# Fitting an antibody to a PadR-family regulator

The starting design is an antibody Fv whose heavy-chain and light-chain loops sit across the strands and adjoining loops of its target, a transcription regulator PadR N-terminal domain-containing protein from Bacillota.

Target sequence: MRKSELLKGSTEMVLLSILKNRDMYGYEIIEELKRISDGYLIFKEGMLYPALKKLEEKELVKSYWRDSLEGPSRKYYYITKNGVRELKEQITEWELFHEIFNKVVHHQK

Starting design: VH: QVQLVQSGAEVKKPGASVKVSCKAFGYTFTKKNIHWVRQAPGQGLEWVGWIVSRNGSTNYAQKFQGRVTMTRDTSISTAYMELSRLRSDDTAVYYCAREYGPYGALDIWGQGTMVTVSS VL: DIQMTQSPSSVSASVGDRVTIACRASESIYDLLNWYQQRPGKAPQLLIYAADKLQSGVPSRFSGSGSGTDFTLTINSLQPEDFATYYCQQFQHGMATFGGGTKLEIK

This is the structural model for those sequences.
């Protein structure tokens, strides 16, 4: 399965997970995901912001403006309590899915 | 040089509203956000909320939600805080303060505006 | 809202002493913790931002440390002008809260 298809199915879980650590603005999210994945996870703005908008519409994240040392204020995103609960449920479901699919994929009998 | 200058002291009756102004000097107003903090006599600091100077977006402390309105006029580099339905425990010095960096740090403070609410 | 617990509420010390003031958050605020000094009758002044960064013009005897939930402000050679009240303040999720303050009195 190609990387883009795997990422599409896990975008919400990835974004909620990174925002659980601290509040971030869009560029920070892109760079931090790239850093912790050793370059595997490369989000472009065209993928990132629609996904963040959907998460905000579901009330799983919120946004606010924050000052910066240079340049304009930036829009920061953070995970809500609903988002933390949803993330926990998604991680649990993903772990079950992964376990079951490994049994199927590696079935030898 | 860089400073925030607030409107003068106000005396109000319970149930009234008060609007405090905060004029910025010596920097580009739209580049720095403004917070409002109050201090009742003999008490500690209490955050009221903040406004993004460029676009007017606001965040208010839960205690003040529904009673406070923060606005600004970028043409005269001025922020405003209006507190409605005043009660005696709203008696305090109200400060405006400028945000510095992405940490919510408040590096320049106005001189404070005493608001007294008494019957 | 995130609660900030500041201790002690007051402390008496002599000139030259080392004083530490503690601030605890009810949940992790990472390094979004700022410290202020307020002298009697004056507006507060920023001392430390982002937990450990010294504001321009603040004497080097002031320092901050900590991350997560536990933070300290240290004054390493108390001077007479340090008689004031000190506040910590957090800024998680674009919402701020101040600690209750610590009044530093000179013996």
């Amino acid at each position: 399965m190609r990387k883009s298809e795997l990422l599409k199915g896990s975008t919400e879980m990835v974004l909620l997970s990174i925002l659980k650590n601290r509040d971030m603005y869009g560029y920070e999210i892109i760079e931090e995901l790239k850093r912790i994945s050793d370059g595997y996870l490369i989000f472009k703005e065209g993928m990132l912001y629609p996904a963040l908008k959907k998460l905000e519409e579901k009330e799983l994240v919120k946004s606010y403006w924050r000052d910066s040392l240079e340049g304009p204020s930036r829009k920061y995103y953070y995970i809500t309590k609903n988002g933390v609960r949803e993330l926990k449920e998604q991680i649990t479901e993903w772990e079950l899915f992964h376990e079951i699919f490994n049994k199927v994929v590696h079935h030898q009998k | 040089q860089v400073q925030l200058v607030q409107s003068g002291a106000e005396v109000k009756k319970p149930g009234a509203s008060v609007k405090v102004s905060c004029k910025a000097f010596g920097y580009t107003f739209t580049k720095k956000n403004i917070h409002w903090v109050r201090q009742a006599p003999g008490q500690g600091l209490e955050w009221v909320g903040w406004i993004v100077s460029r676009n007017g977006s606001t965040n208010y402390a839960q205690k003040f939600q529904g009673r406070v309105t923060m606005t600004r006029d970028t043409s005269i580099s001025t922020a405003y805080m209006e507190l409605s339905r005043l009660r005696s425990d709203d008696t305090a010095v109200y400060y405006c303060a400028r945000e510095y960096g992405p940490y919510g740090a408040l590096d320049i403070w106005g001189q404070g505006t005493m608001v007294t609410v008494s019957s | 809202d995130i609660q900030m617990t500041q201790s002690p509420s007051s402390v008496s010390a002599s000139v030259g002493d080392r004083v530490t003031i503690a601030c605890r958050a009810s949940e992790s605020i990472y390094d979004l913790l700022n410290w202020y000094q307020q002298r009697p009758g004056k507006a507060p002044q920023l001392l430390i931002y982002a937990a450990d960064k010294l504001q321009s013009g603040v004497p080097s005897r002031f320092s901050g440390s900590g991350s997560g939930t536990d933070f300290t402000l240290t004054i390493n050679s108390l001077q007479p002008e340090d008689f004031a009240t000190y506040y910590c303040q957090q800024f998680q999720h674009g919402m701020a809260t101040f600690g209750g303050g610590t009044k530093l009195e000179i013996k």

Numbering is sequential along each chain and follows no antibody scheme. All structures are computed, and effects on binding are judged by a model's score for the interface, not by experiment.

The heavy chain covers the target from Tyr64 to Leu69. Heavy-chain Trp50 and Val52 lie against the aromatic end of this stretch, Lys32 forms a salt bridge with target Asp67, and CDR-H3 meets target Arg66, Asp67 and Leu69. The light chain shares target Tyr64 and Arg66, and also reaches Tyr78 and the segment from Asn21 to Asp23. Each step edits the working design, the best one so far, which is at first the starting design.

## The CDR-H3 tip and the flanking loops

Step 1 makes the heavy-chain edit P102E. Pro102 rests on target Arg66 and Leu69, and its backbone hydrogen-bonds to Arg66. Predicted affinity decreases, so proline stays. The model cannot place this variant reliably, leaving its contacts unknown. A glutamate near an arginine looks attractive, but the rigid proline ring may matter more by holding the loop in shape.

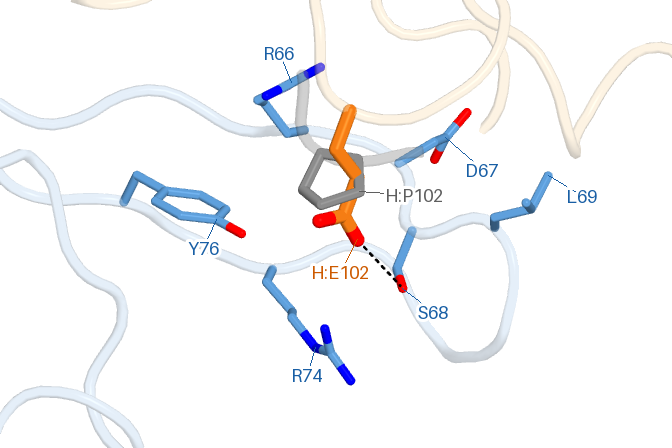
Heavy-chain P102E near target Arg66, Asp67 and Leu69, with the old side chain in gray, the new one in orange and target residues in blue. Dashes in these pictures mark polar contacts in a single prediction; the text counts only contacts that most of the models share.

Step 2 is light-chain Y30W, in CDR-L1. Tyr30 lies against target Asn21 and Arg22 and hydrogen-bonds to the Asn21 backbone. Predicted affinity is essentially unchanged, and the edit is set aside. Tryptophan makes the same contacts, which suggests that either aromatic ring with a hydrogen-bond donor can serve here.

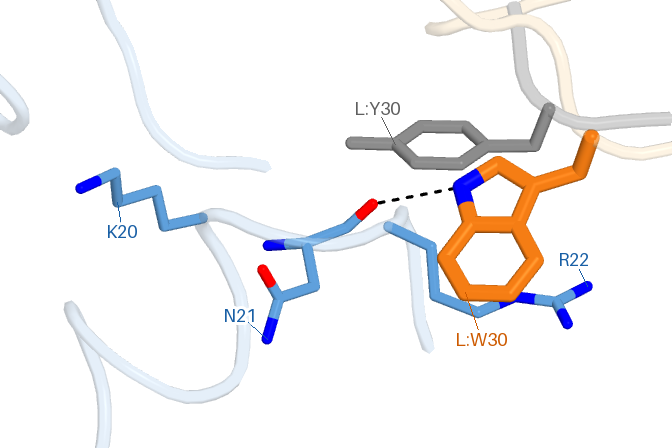
Light-chain Y30W beside target Lys20, Asn21 and Arg22.

In step 3, heavy-chain N59F replaces a CDR-H2 asparagine that only grazes target Tyr64. The two designs are about level by the score, so asparagine remains. The new ring settles against target Tyr64 and Tyr78, while heavy-chain Asn33 and Arg54 gain contact with target Trp65. However, heavy-chain Trp50 and Val52 leave Trp65, and Glu99 leaves target Asp67. The gains and losses seem to cancel.

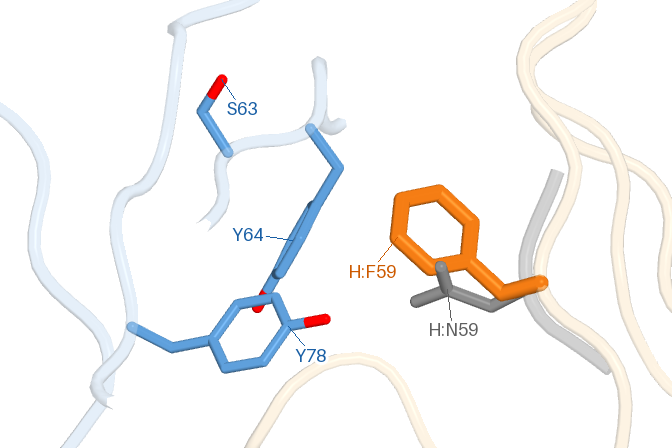
Heavy-chain N59F near target Tyr64 and Tyr78, with the old binder overlaid on the new pose.

Step 4 returns to the proline on target Arg66 and Leu69 with heavy-chain P102D. Predicted affinity is lower, and the edit is dropped. Again no trustworthy pose emerges. Both acidic replacements fare poorly, which fits a need for proline's shape, although an unwelcome negative charge would explain them too.

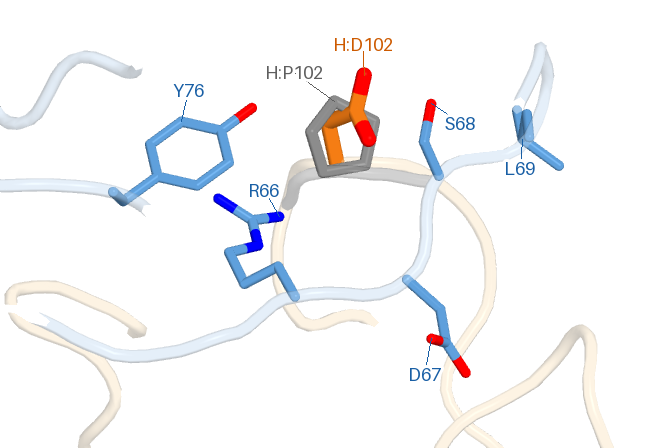
Heavy-chain P102D alongside target Arg66 to Leu69 and Tyr76.

## Along target Trp65 to Leu69

Step 5 introduces heavy-chain N55D at a CDR-H2 position that just brushes target Trp65. Predicted affinity increases, and Asp55 enters the working design. The aspartate is no more engaged with the target than the asparagine, but its surroundings shift. Heavy-chain Asn33 hydrogen-bonds to the Trp65 backbone, Arg54 leans on Trp65, and Lys32 packs against target Asp67. Packing is lost between heavy-chain Trp50, Glu99 and Pro102 and target Trp65, Asp67 and Arg66, respectively. The benefit is probably indirect, perhaps because the negative charge helps position neighboring Arg54.

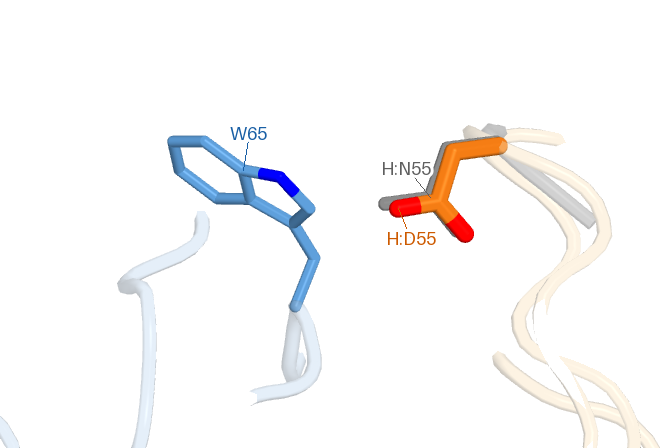
Heavy-chain N55D next to target Trp65, with the old binder superimposed on the new pose.

Step 6, heavy-chain D55M, puts a long, nonpolar side chain in place of that aspartate on the fringe of target Trp65. The edit is expected to reduce affinity sharply, so Asp55 is retained. The modelled complex is too uncertain to interpret. The order of aspartate, then asparagine, then methionine suggests that this turn prefers a short, polar and ideally acidic residue.

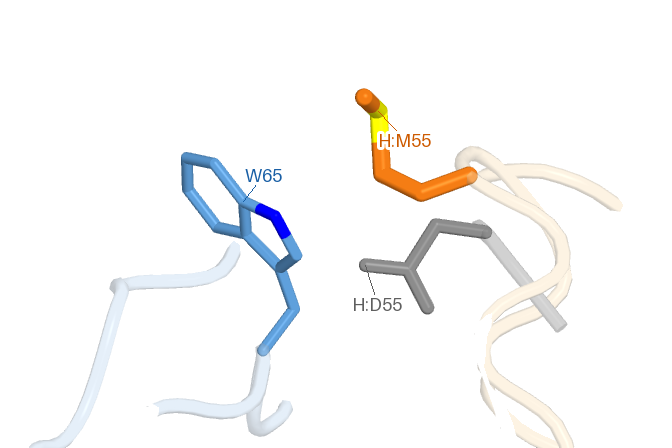
Heavy-chain D55M next to target Trp65.

In step 7, heavy-chain Y100F removes the hydroxyl from a CDR-H3 tyrosine resting on target Leu69. Predicted affinity holds about steady, and the working design keeps tyrosine. Phenylalanine covers the same leucine, so the ring appears to supply the useful contact.

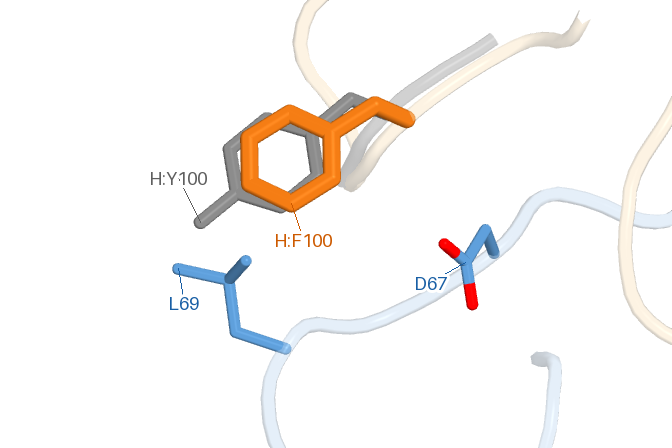
Heavy-chain Y100F with target Asp67 and Leu69.

## The light chain around target Asp23

Step 8 is light-chain H93R, in CDR-L3. In the working design, His93 touches target Lys20 and hydrogen-bonds through its backbone to target Asp23. Predicted affinity is higher, and Arg93 is carried forward. Arginine preserves the Asp23 bond and adds one to the Lys20 backbone, while light-chain Gln92 loses its bond to the backbone of target Asn21. A long, positively charged donor may suit this spot, where a target helix ends and can expose backbone carbonyls.

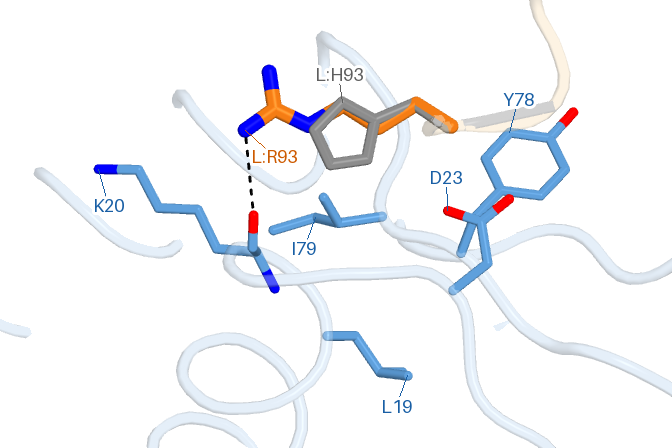
Light-chain H93R among target Lys20, Asp23, Tyr78 and Ile79.

Step 9 combines light-chain L32Y and F91S. Leu32 has no consistent contact with the target, whereas Phe91 presses on target Tyr64 and Arg66. The pair is superior by the score, and both edits join the working design. Tyr32 only skims target Arg22, and Ser91 scarcely reaches target Asp23 and Arg66. Nearby, light-chain Gln92 now packs against Asp23 and Arg93 against target Ile79. Heavy-chain Pro102 loses its backbone bond to Arg66, and Tyr103 loses contact with target Leu69. Redistributing bulk may let CDR-L3 settle more closely, but neither edit can be credited alone.

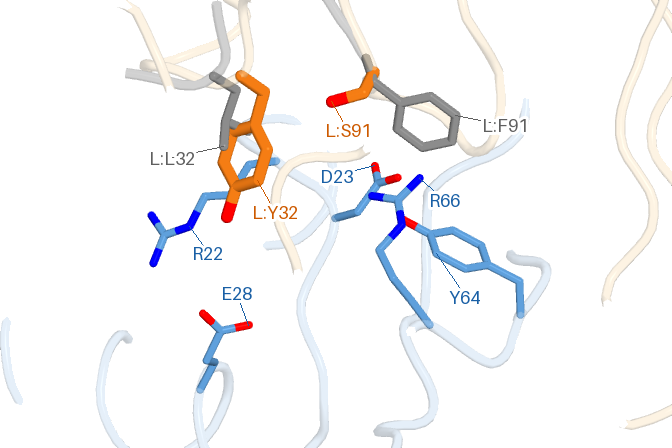
Light-chain L32Y and F91S near target Arg22, Asp23, Tyr64 and Arg66.

## The strand face and its borders

Step 10 makes heavy-chain V52W, where the valine now has only glancing contact with target Tyr64 and Trp65. The variant is inferior by the score and is not kept. Tryptophan does pack against Trp65, but heavy-chain Arg54 loses its place there, and Glu99 stops packing against target Arg66. Light-chain Arg93 moves from target Ile79 to Tyr78, and Ser91 gains a backbone bond to Arg66. The large ring apparently disturbs more than it contributes.

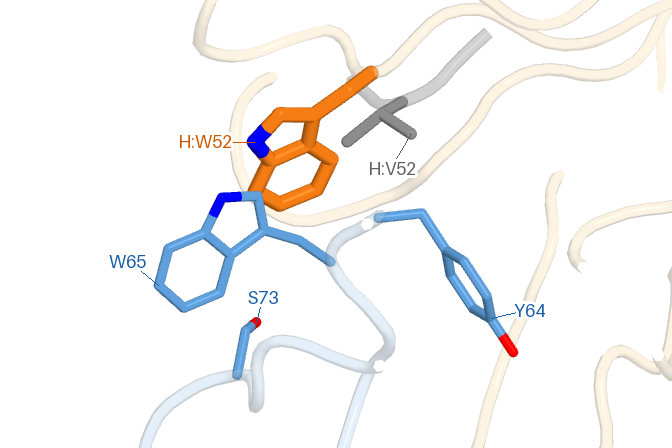
Heavy-chain V52W beside target Tyr64, Trp65 and Ser73.

Step 11, heavy-chain K32H, alters the CDR-H1 lysine that lies against target Asp67 and forms a salt bridge with it. Predicted affinity hardly moves, and lysine stays. Histidine keeps the packing without the salt bridge. The charge pair may therefore add little, as is common when water competes for both partners.

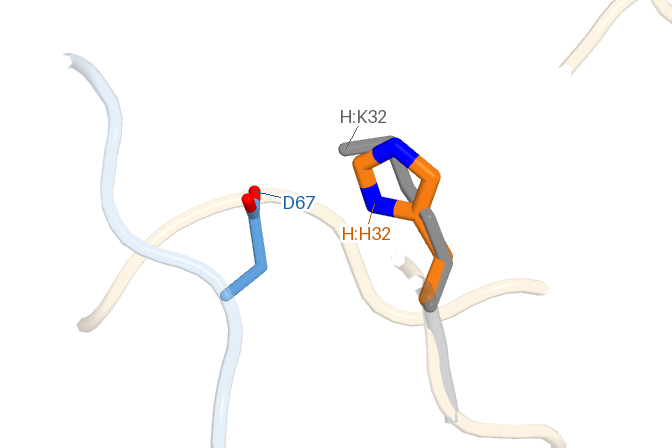
Heavy-chain K32H facing target Asp67.

Step 12 pairs heavy-chain K32W with light-chain R93W. Lys32 is the salt-bridge partner of target Asp67, while Arg93 rests on target Ile79 and bonds through its backbone to Asp23. Predicted affinity decreases steeply, and both edits are discarded. Trp32 spreads over target Asp67, Ser68 and Leu69, heavy-chain Lys31 takes over the salt bridge, and Pro102 loses contact with Leu69. Trp93 keeps the backbone bond but not the Ile79 packing. Either tryptophan could be responsible, or both.

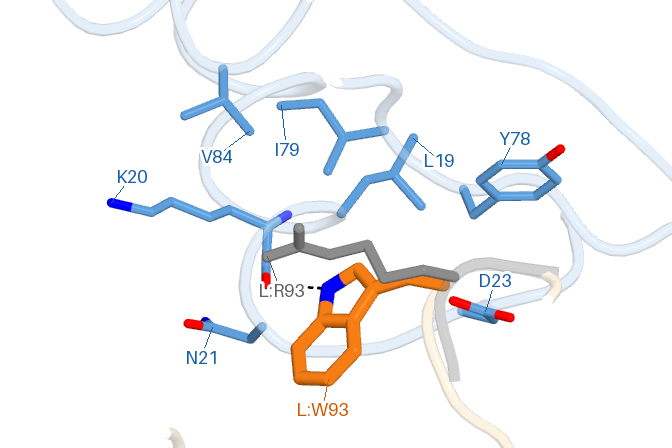
Light-chain R93W near target Lys20, Asp23, Tyr78 and Ile79.

In step 13, heavy-chain K31R replaces a lysine at the margin of target Asp67 and Ser73. No appreciable change in affinity is predicted, so Lys31 remains. Arginine packs against Asp67, forms a salt bridge with it, and hydrogen-bonds to target Ser73 and the Gly71 backbone, while heavy-chain Lys32 loses its packing against Asp67. These richer contacts do not explain the flat result, though the cost of ordering and desolvating a flexible side chain may offset them.

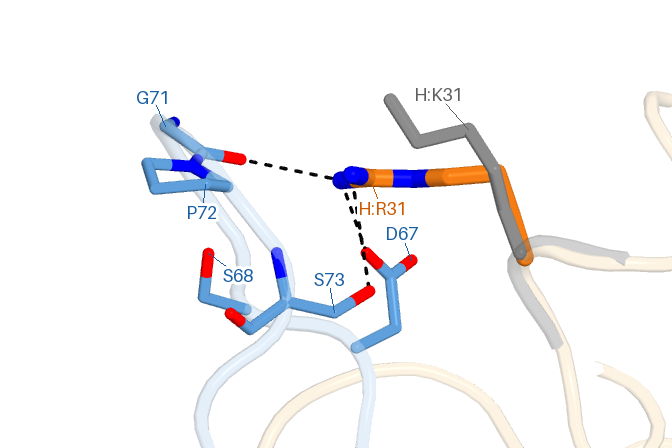
Heavy-chain K31R with target Asp67, Gly71 and Ser73.

Step 14 is light-chain R93H, restoring the original residue where arginine meets target Ile79 and Asp23. Predicted affinity is far lower, and Arg93 is retained. Histidine keeps the backbone bond to Asp23 but lies on target Tyr78 instead of Ile79. Although light-chain Ser91 gains a backbone bond to target Arg66, heavy-chain Asn59 loses its hydrogen bond to Tyr78, heavy-chain Glu99 its packing against Arg66, and light-chain Asp1 its salt bridge with target Lys81. Arginine thus seems to steady the wider interface. Its loss could also account for step 12, though that does not show Trp32 to be harmless.

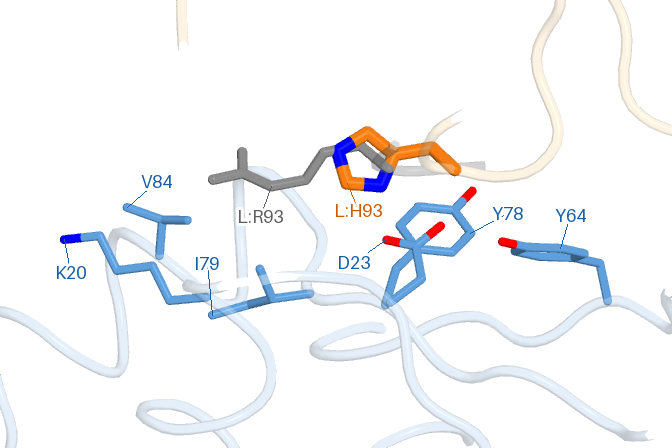
Light-chain R93H among target Lys20, Asp23, Tyr78 and Ile79.

Step 15 combines heavy-chain W50M and G101S. Trp50 lies against target Tyr64, and the Gly101 backbone hydrogen-bonds to target Asp67. Together the edits are expected to reduce affinity greatly, and neither is adopted. The model finds no dependable arrangement for the complex. Methionine may be a poor substitute for the broad ring, or serine may strain a turn that needs glycine, but the effects cannot be separated.

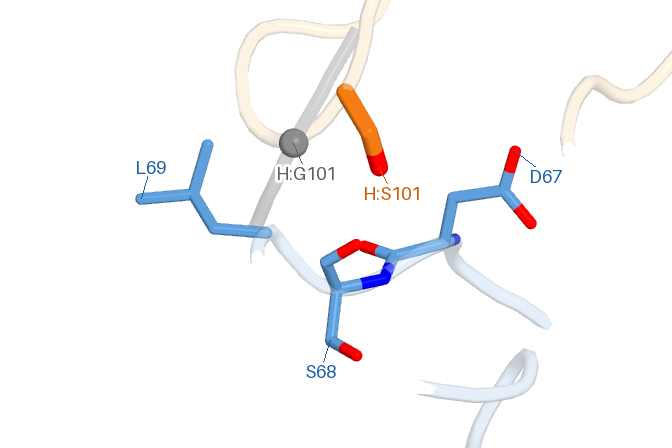
Heavy-chain G101S near target Asp67, Ser68 and Leu69.

## The whole interface

The best design overall is the one from step 9, carrying heavy-chain N55D and light-chain L32Y, F91S and H93R. Its predicted affinity is far higher than that of the starting design, and its interface is modelled with moderate confidence.

Final design: VH: QVQLVQSGAEVKKPGASVKVSCKAFGYTFTKKNIHWVRQAPGQGLEWVGWIVSRDGSTNYAQKFQGRVTMTRDTSISTAYMELSRLRSDDTAVYYCAREYGPYGALDIWGQGTMVTVSS VL: DIQMTQSPSSVSASVGDRVTIACRASESIYDYLNWYQQRPGKAPQLLIYAADKLQSGVPSRFSGSGSGTDFTLTINSLQPEDFATYYCQQSQRGMATFGGGTKLEIK

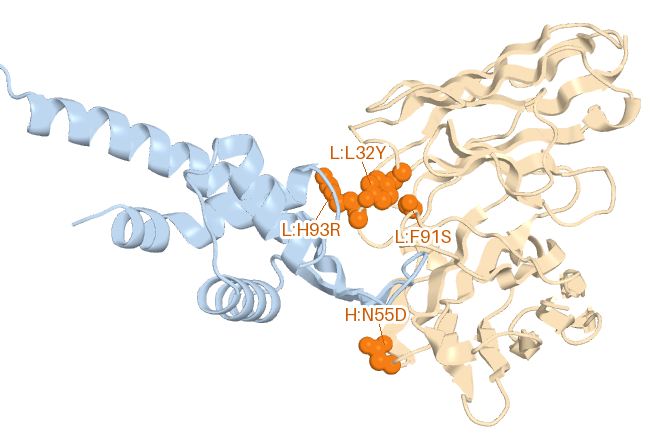
The whole final complex, with the target in pale blue, the binder in pale orange and the side chains that differ from the start as orange spheres.

The predictions favor a binder that holds both the target's Tyr64 to Leu69 stretch and the patch around its Asp23 and Ile79. Along the stretch, they favor keeping heavy-chain Pro102 and a ring at position 100 against target Leu69, along with Trp50 and Gly101, which are tested only as a pair. Behind these contacts, heavy-chain position 55 does best with a short acidic side chain, and position 52 with a compact one. Heavy-chain Asn33 and Arg54 at target Trp65, and Glu99 paired with target Arg66, also support the modelled interface but are never edited.

At the patch, the clearest preference is for the long, positively charged arginine at light-chain position 93. Light-chain Tyr32 and Ser91 are favored together, and position 30 accepts tyrosine or tryptophan.

The predictions argue against acidic residues at heavy-chain 102, methionine at 55 and tryptophan at 52, and against replacing light-chain Arg93. Extra contacts from heavy-chain positions 31 and 59 bring no predicted gain, so an edit is best judged by its effect on the whole interface.